# Mutating an antibody Fv against a Mesorhizobium DUF2283 domain-containing protein

Target sequence: MRRTTKALPFVPTEIHVSTFEDEKGLLGILSIQTTEGILDLALDLTTADAVANAVKEIRSKLAPER

Starting Fv, with heavy (HC) and light (LC) chains each numbered sequentially: VH: QVQLVESGAEVKKPGSSVKVSCKASGGSLRNYVISWVRQAPGQGPEWMGGILPIFGRSKYAPKFQGRVTITADDFAGTVYMELSSLRSEDTAMYYCAKPGEGTSAFTMAVWGKGTTVTVSS VL: QSVLTQPPSVSAAPGQKVTISCSGSSSNIGRILVSWYQQLPGTAPKLLIYDNNKRPSGIPDRFSGSKSGTSATLGITGLQTGDEADYYCGTVDISQDAVPVFGGGTKLTVL

Modelled complex:
Amino acid sequence: MRRTTKALPFVPTEIHVSTFEDEKGLLGILSIQTTEGILDLALDLTTADAVANAVKEIRSKLAPER
Amino acid sequence: QVQLVESGAEVKKPGSSVKVSCKASGGSLRNYVISWVRQAPGQGPEWMGGILPIFGRSKYAPKFQGRVTITADDFAGTVYMELSSLRSEDTAMYYCAKPGEGTSAFTMAVWGKGTTVTVSS
Amino acid sequence: QSVLTQPPSVSAAPGQKVTISCSGSSSNIGRILVSWYQQLPGTAPKLLIYDNNKRPSGIPDRFSGSKSGTSATLGITGLQTGDEADYYCGTVDISQDAVPVFGGGTKLTVL
């Protein structure tokens, strides 16, 4: 039994970033600690923009007076 | 199960450089942050830096910035660490380490056996 | 330079319980998941506990982890002579760009 029968999602408890680089560019690791464990996402600029836009959309719906 | 093996022990003079390799067997390093950790005699582990080989990008601890270079050769399944301007306090055991499936990128779930670098004047 | 503080040594008799503390700050243990490592004499470190209190496959349940505030604790019950080792806590410090940090270690002697 790996979990209860209830569906995901995981609940975030802390979020932080760590950056990796070479001379020409950066890569970020977005670390999302959750109640079920940690999720690390490797993001370049393109994928970071995609995640940011999705989060903005969620935030917009959570704050409807805007 | 992935096993990590570092290159053999080295004795170096102050001011020189050392380059240590880390090879994997039983799996790939490509999608994991591979860390280099050193441990001086009688001391705790000290993270030097790491690389995510699929992107070829590295991160270094501030103490080692400018003296350490970490690289990867995806085809050989090998990660390298080069430490320059060696001093006597760089005498230590050097390990490569890899996270586990489902752990943080900085959780050192698999460690190599380690290799000794001795810097003597 | 680690900001994680551990007692230099602890000791207890076989069959007893011991705890090993790891003190940090709000920029590490206070927010970030903690790992513990066992280093038997002459060997590489081995992951013992991750994500504060989870055991990798093969680690017996007499090893446990917990944290409160900015401190973490490793508990070992039913001590065996084979448990004589150095024990290190580890986590990530986020005071600047996130980097892993380790404690200075605790030598466990089983008397």
């Amino acid at each position: 039994m790996r979990r209860t029968t209830k569906a995901l999602p995981f609940v975030p408890t802390e979020i932080h970033v760590s950056t990796f680089e070479d001379e020409k560019g950066l890569l970020g690791i977005l670390s999302i600690q959750t109640t079920e464990g940690i999720l690390d996402l490797a993001l370049d600029l393109t994928t970071a923009d995609a995640v940011a836009n999705a989060v903005k959309e969620i935030r917009s719906k959570l704050a409807p007076e805007r | 199960q992935v096993q990590l093996v570092e290159s053999g022990a080295e004795v170096k003079k102050p001011g020189s450089s050392v380059k240590v390799s880390c090879k994997a067997s039983g799996g790939s390093l490509r999608n994991y942050v591979i860390s280099w950790v050193r441990q001086a005699p009688g001391q705790g582990p000290e993270w030097m830096g790491g690389i995510l080989p699929i992107f070829g990008r590295s991160k270094y601890a501030p103490k080692f910035q400018g003296r350490v270079t970490i690289t990867a050769d995806d085809f050989a399944g090998t990660v390298y660490m080069e430490l320059s301007s060696l001093r006597s306090e760089d005498t230590a055991m050097y390990y490569c380490a890899k996270p586990g499936e489902g752990t943080s990128a900085f959780t050192m779930a698999v460690w190599g056996k380690g290799t000794t670098v001795t810097v003597s004047s | 330079q680690s900001v994680l503080t551990q007692p230099p040594s602890v000791s207890a008799a076989p069959g007893q319980k011991v705890t090993i503390s790891c003190s940090g700050s709000s920029s590490n243990i206070g927010r970030i998941l903690v790992s513990w490592y066992q280093q038997l004499p002459g060997t590489a470190p081995k992951l013992l506990i991750y994500d504060n209190n989870k055991r990798p496959s093969g680690i017996p349940d007499r090893f446990s982890g917990s944290k409160s505030g900015t401190s973490a604790t490793l508990g070992i019950t039913g001590l065996q002579t084979g448990d004589e080792a150095d024990y290190y806590c580890g986590t990530v410090d986020i005071s600047q760009d996130a980097v892993p940090v380790f404690g200075g270690g605790t030598k466990l002697t089983v008397l």

All structures, and all verdicts on whether binding rose, fell or held, were computed rather than measured.

## HC Ser104Asn and LC Arg31Lys

I'd call HC Ser104Asn with LC Arg31Lys a predicted loser against the starting design. The mutations put an amide in CDR-H3 and a different cation in CDR-L1. Neither Fv could be placed reliably on the target, so contacts offered no explanation.

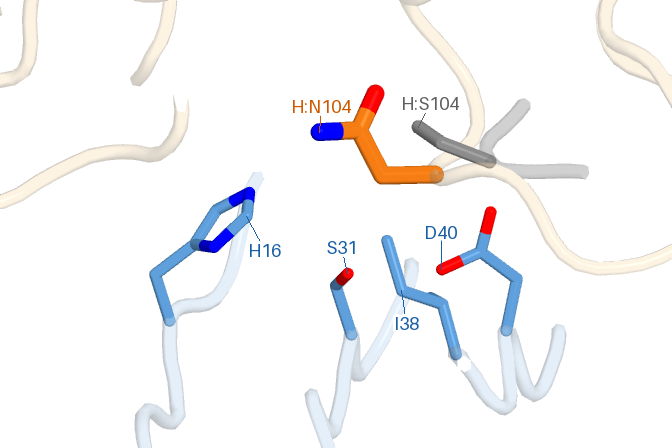
HC Ser104Asn near target His16, Ser31, Ile38 and Asp40, with the old side chain gray, the new one orange and target residues blue. Only one of the repeated predictions is pictured each time, with dashes for its possible hydrogen bonds; the discussion ignores those that don't recur across predictions.

## HC Gly56Ser and HC Lys59Arg

The computed affinity of the HC Gly56Ser, Lys59Arg mutant came out behind the starting design's. These CDR-H2 mutations restricted a flexible position and enlarged a cation, but the binding mode stayed unresolved.

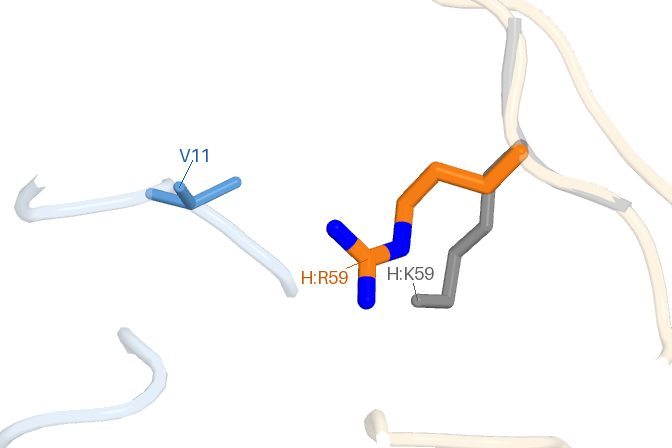
HC Lys59Arg near target Val11, with the old binder laid onto the new pose.

## HC Ser58Ala and HC Ser104Arg

Carrying HC Ser58Ala and Ser104Arg, the Fv was predicted to be a weaker binder. CDR-H2 lost a hydroxyl and CDR-H3 gained a charge, again without a dependable model to interpret.

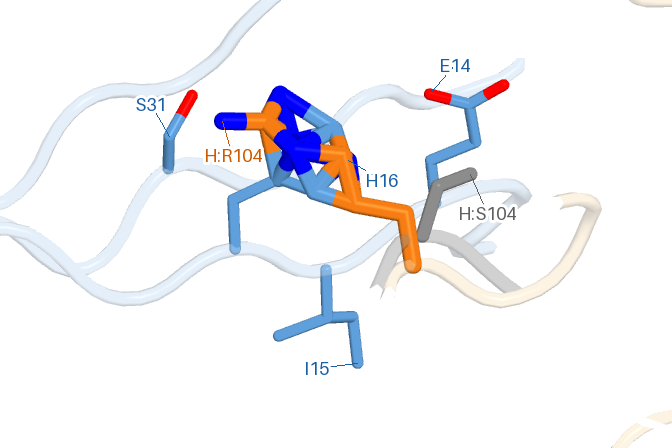
HC Ser104Arg near target Glu14, Ile15, His16 and Ser31, with the old binder laid onto the new pose.

## HC Gly56Leu and HC Ser104Thr

According to the prediction, HC Gly56Leu and Ser104Thr made the Fv worse at holding the target. Both added branched bulk, but the docking remained too uncertain to say why it failed to help.

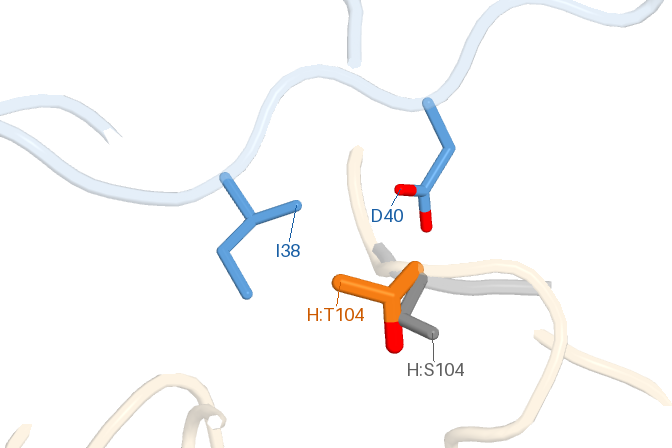
HC Ser104Thr near target Ile38 and Asp40, with the old binder laid onto the new pose.

## HC Ser58Arg and HC Phe106Leu

With HC Ser58Arg and Phe106Leu, modelled association was disfavored. CDR-H2 gained a cation and CDR-H3 lost an aromatic ring. No trustworthy complex emerged, and the starting design remained the current lead.

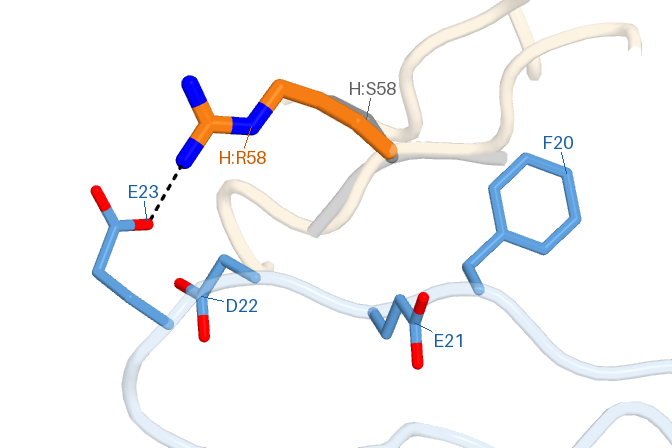
HC Ser58Arg near target Phe20, Glu21, Asp22 and Glu23.

## HC Leu52Ile and HC Phe55Tyr

HC Leu52Ile with Phe55Tyr seemed to enhance predicted affinity, and this mutant became the current lead. A credible binding mode appeared, with both CDR-H2 residues on hydrophobic side chains of the target's strands: HC Ile52 against Phe20 and Ile29, and HC Tyr55 against Leu27 and Ala42. Earlier branching at 52 or the added hydroxyl at 55 may have improved the fit, but their effects weren't separated.

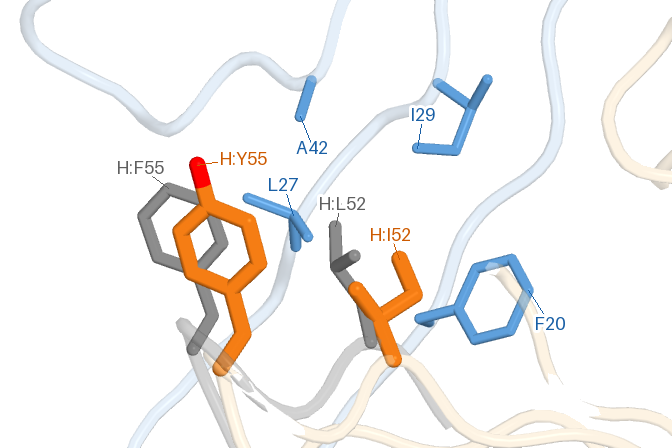
HC Leu52Ile and Phe55Tyr with target Phe20, Leu27, Ile29 and Ala42.

## HC Phe106Ile

I'd call HC Phe106Ile a heavy loser for predicted binding. In the current lead, this CDR-H3 ring rested against target Ser18 and Phe20; without it, the complex was no longer well defined. Since this was the only mutation, I'd infer that the site needed a flat aromatic surface and that hydrophobicity alone wasn't enough.

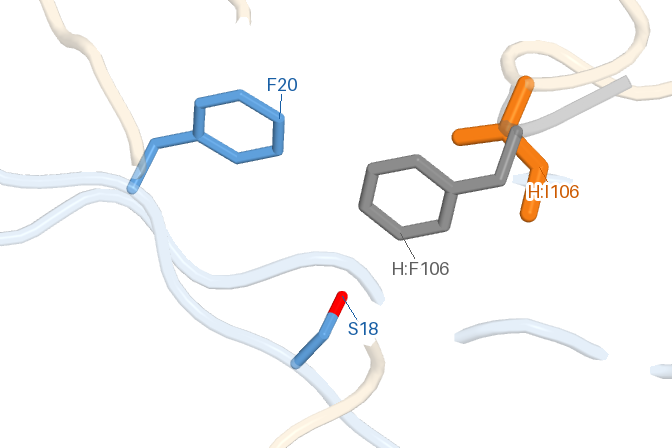
HC Phe106Ile with target Ser18 and Phe20.

## LC Ile32Phe and LC Asp97Ser

The computed affinity of the LC Ile32Phe, Asp97Ser mutant came out far behind the current lead's. LC Ile32 in CDR-L1 had leaned on target His16. LC Asp97 in CDR-L3 had contacted target Ser18 and hydrogen-bonded to both the backbone and side chain of Thr19. The mutant had no reliable placement, which could reflect a crowding ring, a serine too short to reach, or both.

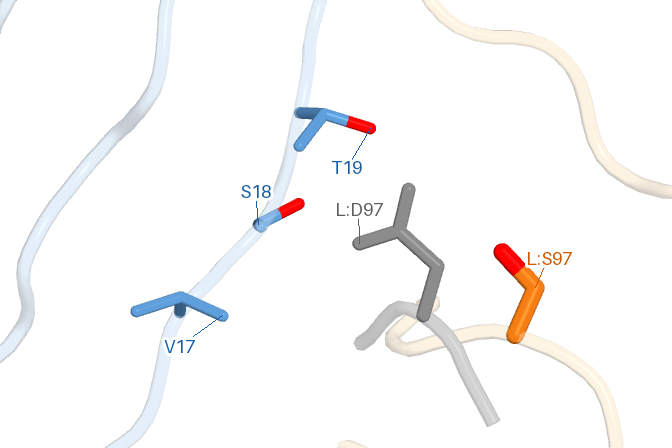
LC Asp97Ser with target Val17, Ser18 and Thr19, the mutant laid onto the earlier design's pose.

## HC Gly50Leu and HC Thr103Val

Carrying HC Gly50Leu and Thr103Val, the Fv was expected to bind more weakly than the current lead. HC Gly50 in CDR-H2 had only grazed target Phe20, and HC Thr103 in CDR-H3 had brushed target Ile38 and Asp40. The mutant's position became uncertain. Leucine may have overfilled a small gap, or the threonine hydroxyl may have been missed.

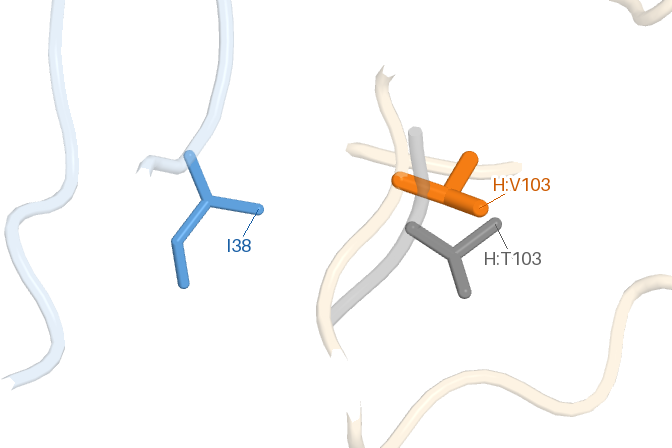
HC Thr103Val beside target Ile38.

## HC Ser58Thr and LC Arg31Lys

According to the prediction, HC Ser58Thr and LC Arg31Lys loosened the Fv's hold. HC Ser58 had made a backbone-to-backbone hydrogen bond with target Glu21. LC Arg31 had formed a salt bridge with target Glu14 and used its backbone to bond to target Gln33. The mutant didn't dock convincingly. Perhaps lysine couldn't replace arginine's broad guanidinium group, or threonine's branching disturbed the backbone pairing.

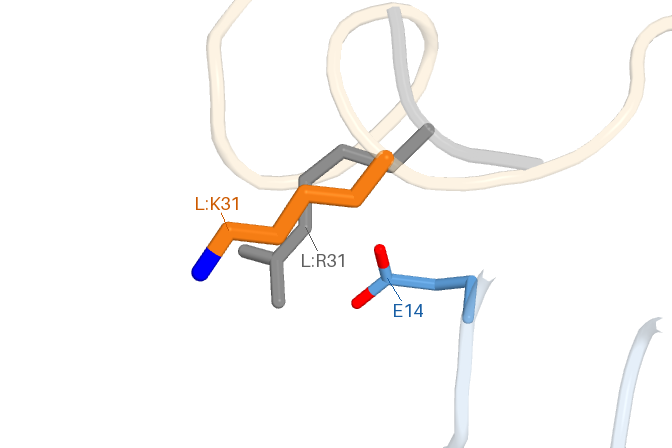
LC Arg31Lys beside target Glu14.

## HC Arg57Met and LC Asp97Ser

With HC Arg57Met and LC Asp97Ser, modelled association was on par with the current lead, which stayed. HC Arg57 in CDR-H2 had stretched along target Phe20, Glu21, Asp22, Gly25, Leu26 and Leu27. Methionine kept most of that contact but lost the Asp22 salt bridge and the bond to the Gly25 backbone, so a long chain may have mattered more than charge.

LC Ser97 made no lasting contact, and a few other contacts dropped out, while LC Lys54 gained a hydrogen bond to the target Glu36 backbone. Serine's being tolerated here cast suspicion on LC Ile32Phe for the earlier large loss, although methionine could have been compensating.

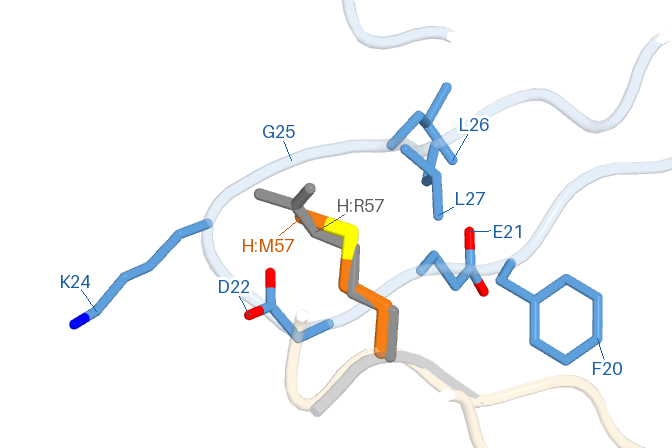
HC Arg57Met with target Phe20, Glu21, Asp22, Gly25, Leu26 and Leu27.

## HC Gly50Ala and HC Arg57Lys

HC Gly50Ala with Arg57Lys seemed to raise predicted affinity, and both were carried forward. Alanine's methyl made real contact with target Phe20, plausibly filling a gap too small for leucine. Lysine kept most of arginine's contacts, including the salt bridge to target Asp22 and the Gly25 backbone bond. LC Lys54 again reached the target Glu36 backbone, while HC Phe106 left target Ser18. Neither mutation could be credited alone.

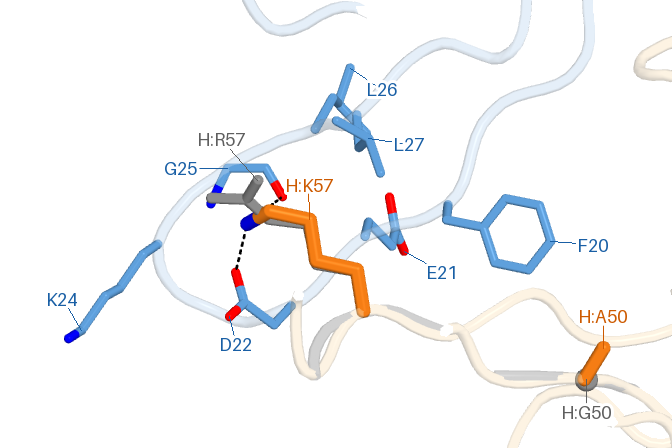
HC Arg57Lys and Gly50Ala with target Phe20, Glu21, Asp22, Gly25, Leu26 and Leu27.

## LC Asp97Asn

I'd call LC Asp97Asn a predicted winner, and it became the current lead. Asparagine kept both hydrogen bonds to target Thr19 and the contact with Ser18. Contacts didn't explain the gain: HC Ala50 eased off target Phe20, and HC Lys57 and Lys59 lost bonds to the target's backbone. My inference is that a neutral amide made the same bonds at a lower desolvation cost than a carboxylate.

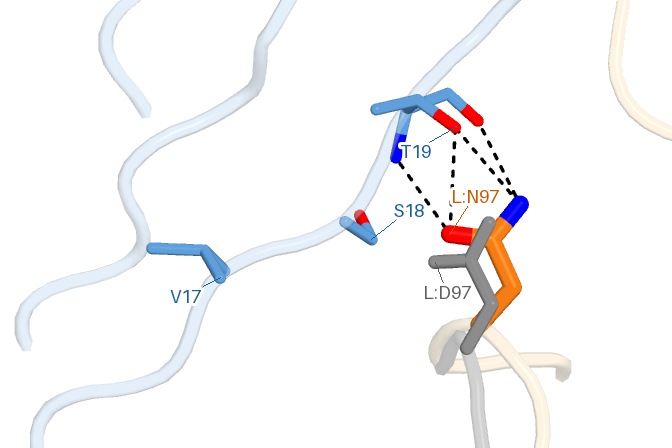
LC Asp97Asn with target Val17, Ser18 and Thr19.

## HC Ala105Ile and HC Phe106Tyr

The computed affinity of the HC Ala105Ile, Phe106Tyr mutant came out ahead, making it the current lead. Isoleucine preserved alanine's backbone hydrogen bond to target Asp40 and added packing against Asp40 and Phe20. Tyrosine sat against target Phe20, which the phenylalanine had by then only skimmed. HC Ala50 regained that ring as HC Val33 lost it. Together, the two CDR-H3 mutations probably buried it more fully.

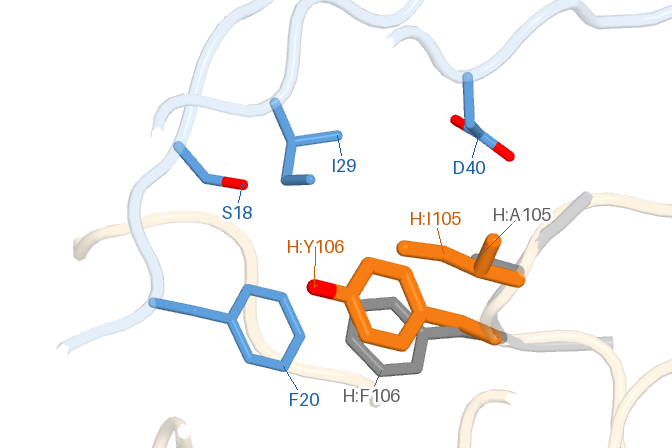
HC Ala105Ile and Phe106Tyr with target Ser18, Phe20, Ile29 and Asp40.

## HC Tyr55Leu and LC Ile94Leu

Carrying HC Tyr55Leu and LC Ile94Leu, the Fv was predicted to be weaker than the current lead. In CDR-L3, leucine met target His16 as isoleucine had. HC Leu55, however, lost target Ala42 and hardly reached Leu27. HC Lys57 also lost target Leu26, and LC Leu33 lost target Ile38. The missing ring looked the likelier cause, though it wasn't tested alone.

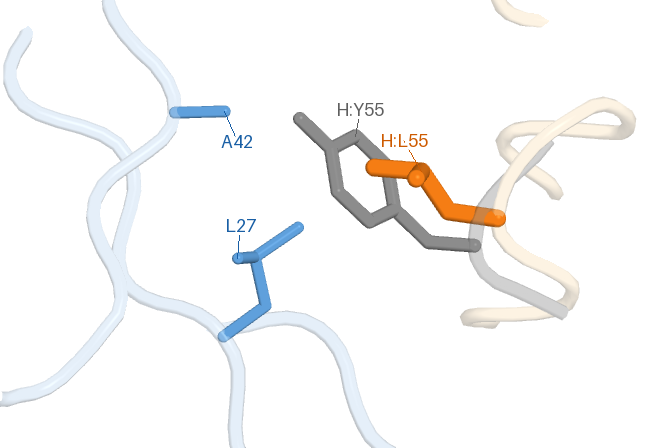
HC Tyr55Leu with target Leu27 and Ala42.

## HC Ser104Pro and LC Asn97Asp

According to the prediction, HC Ser104Pro and LC Asn97Asp made the Fv much worse at holding the target. Contacts explained little: proline still touched target Ile38, aspartate kept both bonds to target Thr19, and contacts elsewhere were both gained and lost. Restoring the charge reversed an earlier gain, and proline may also have strained CDR-H3 next to the backbone bond from HC Ile105.

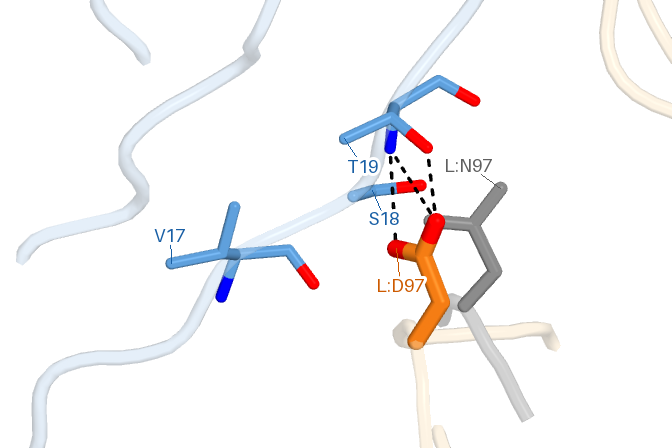
LC Asn97Asp with target Val17, Ser18 and Thr19.

## HC Gly56His and HC Ser58His

With HC Gly56His and Ser58His, modelled association was about level with the current lead, so neither was kept. HC His56 only skirted target Glu21 and Asp22. HC His58 retained the backbone pairing with target Glu21 and added packing and another hydrogen bond there, evidently without net benefit.

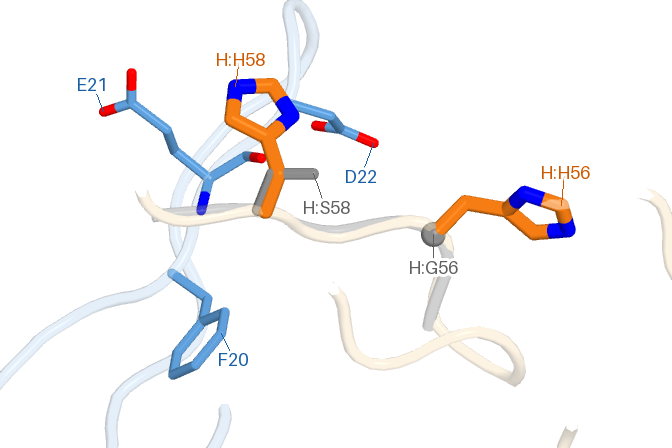
HC Ser58His and Gly56His with target Phe20, Glu21 and Asp22.

## What this target wants from a binder

The best design carried HC Gly50Ala, Leu52Ile, Phe55Tyr, Arg57Lys, Ala105Ile and Phe106Tyr, plus LC Asp97Asn. Its predicted binding was far better than the starting design's, with moderate confidence in the interface.

Final sequence: VH: QVQLVESGAEVKKPGSSVKVSCKASGGSLRNYVISWVRQAPGQGPEWMGAIIPIYGKSKYAPKFQGRVTITADDFAGTVYMELSSLRSEDTAMYYCAKPGEGTSIYTMAVWGKGTTVTVSS VL: QSVLTQPPSVSAAPGQKVTISCSGSSSNIGRILVSWYQQLPGTAPKLLIYDNNKRPSGIPDRFSGSKSGTSATLGITGLQTGDEADYYCGTVDISQNAVPVFGGGTKLTVL

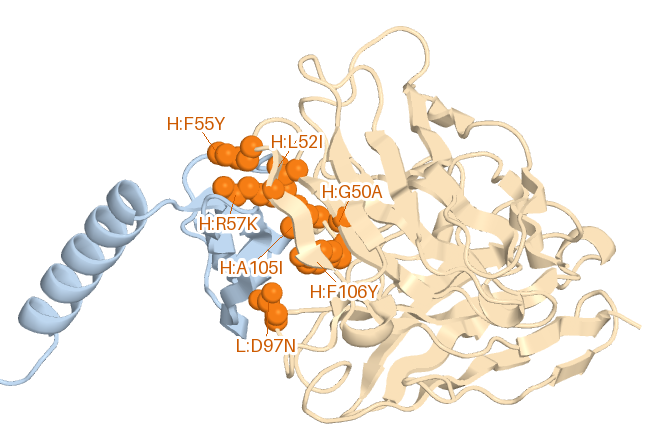
The final complex, with the target pale blue, the binder pale orange and side chains that differ from the start as orange spheres.

The predictions favored surrounding target Phe20 with a small alanine at HC 50, isoleucines at HC 52 and 105, and an aromatic ring at HC 106. They also favored tyrosine at HC 55, over target Leu27 and Ala42, and a long side chain at HC 57, where lysine paired with target Asp22. Backbone hydrogen bonds tied HC 58 to target Glu21 and HC 105 to target Asp40.

On the light chain, they favored neutral asparagine at LC 97 for target Thr19, with Arg31 kept beside target Glu14 and Ile32 and Ile94 against target His16.

The clearest things to avoid were isoleucine in place of the ring at HC 106 and aspartate rather than asparagine at LC 97. Leucine at HC 50 or 55, proline at HC 104, lysine at LC 31 and phenylalanine at LC 32 also appeared in mutants predicted to be weaker, but always alongside a second mutation.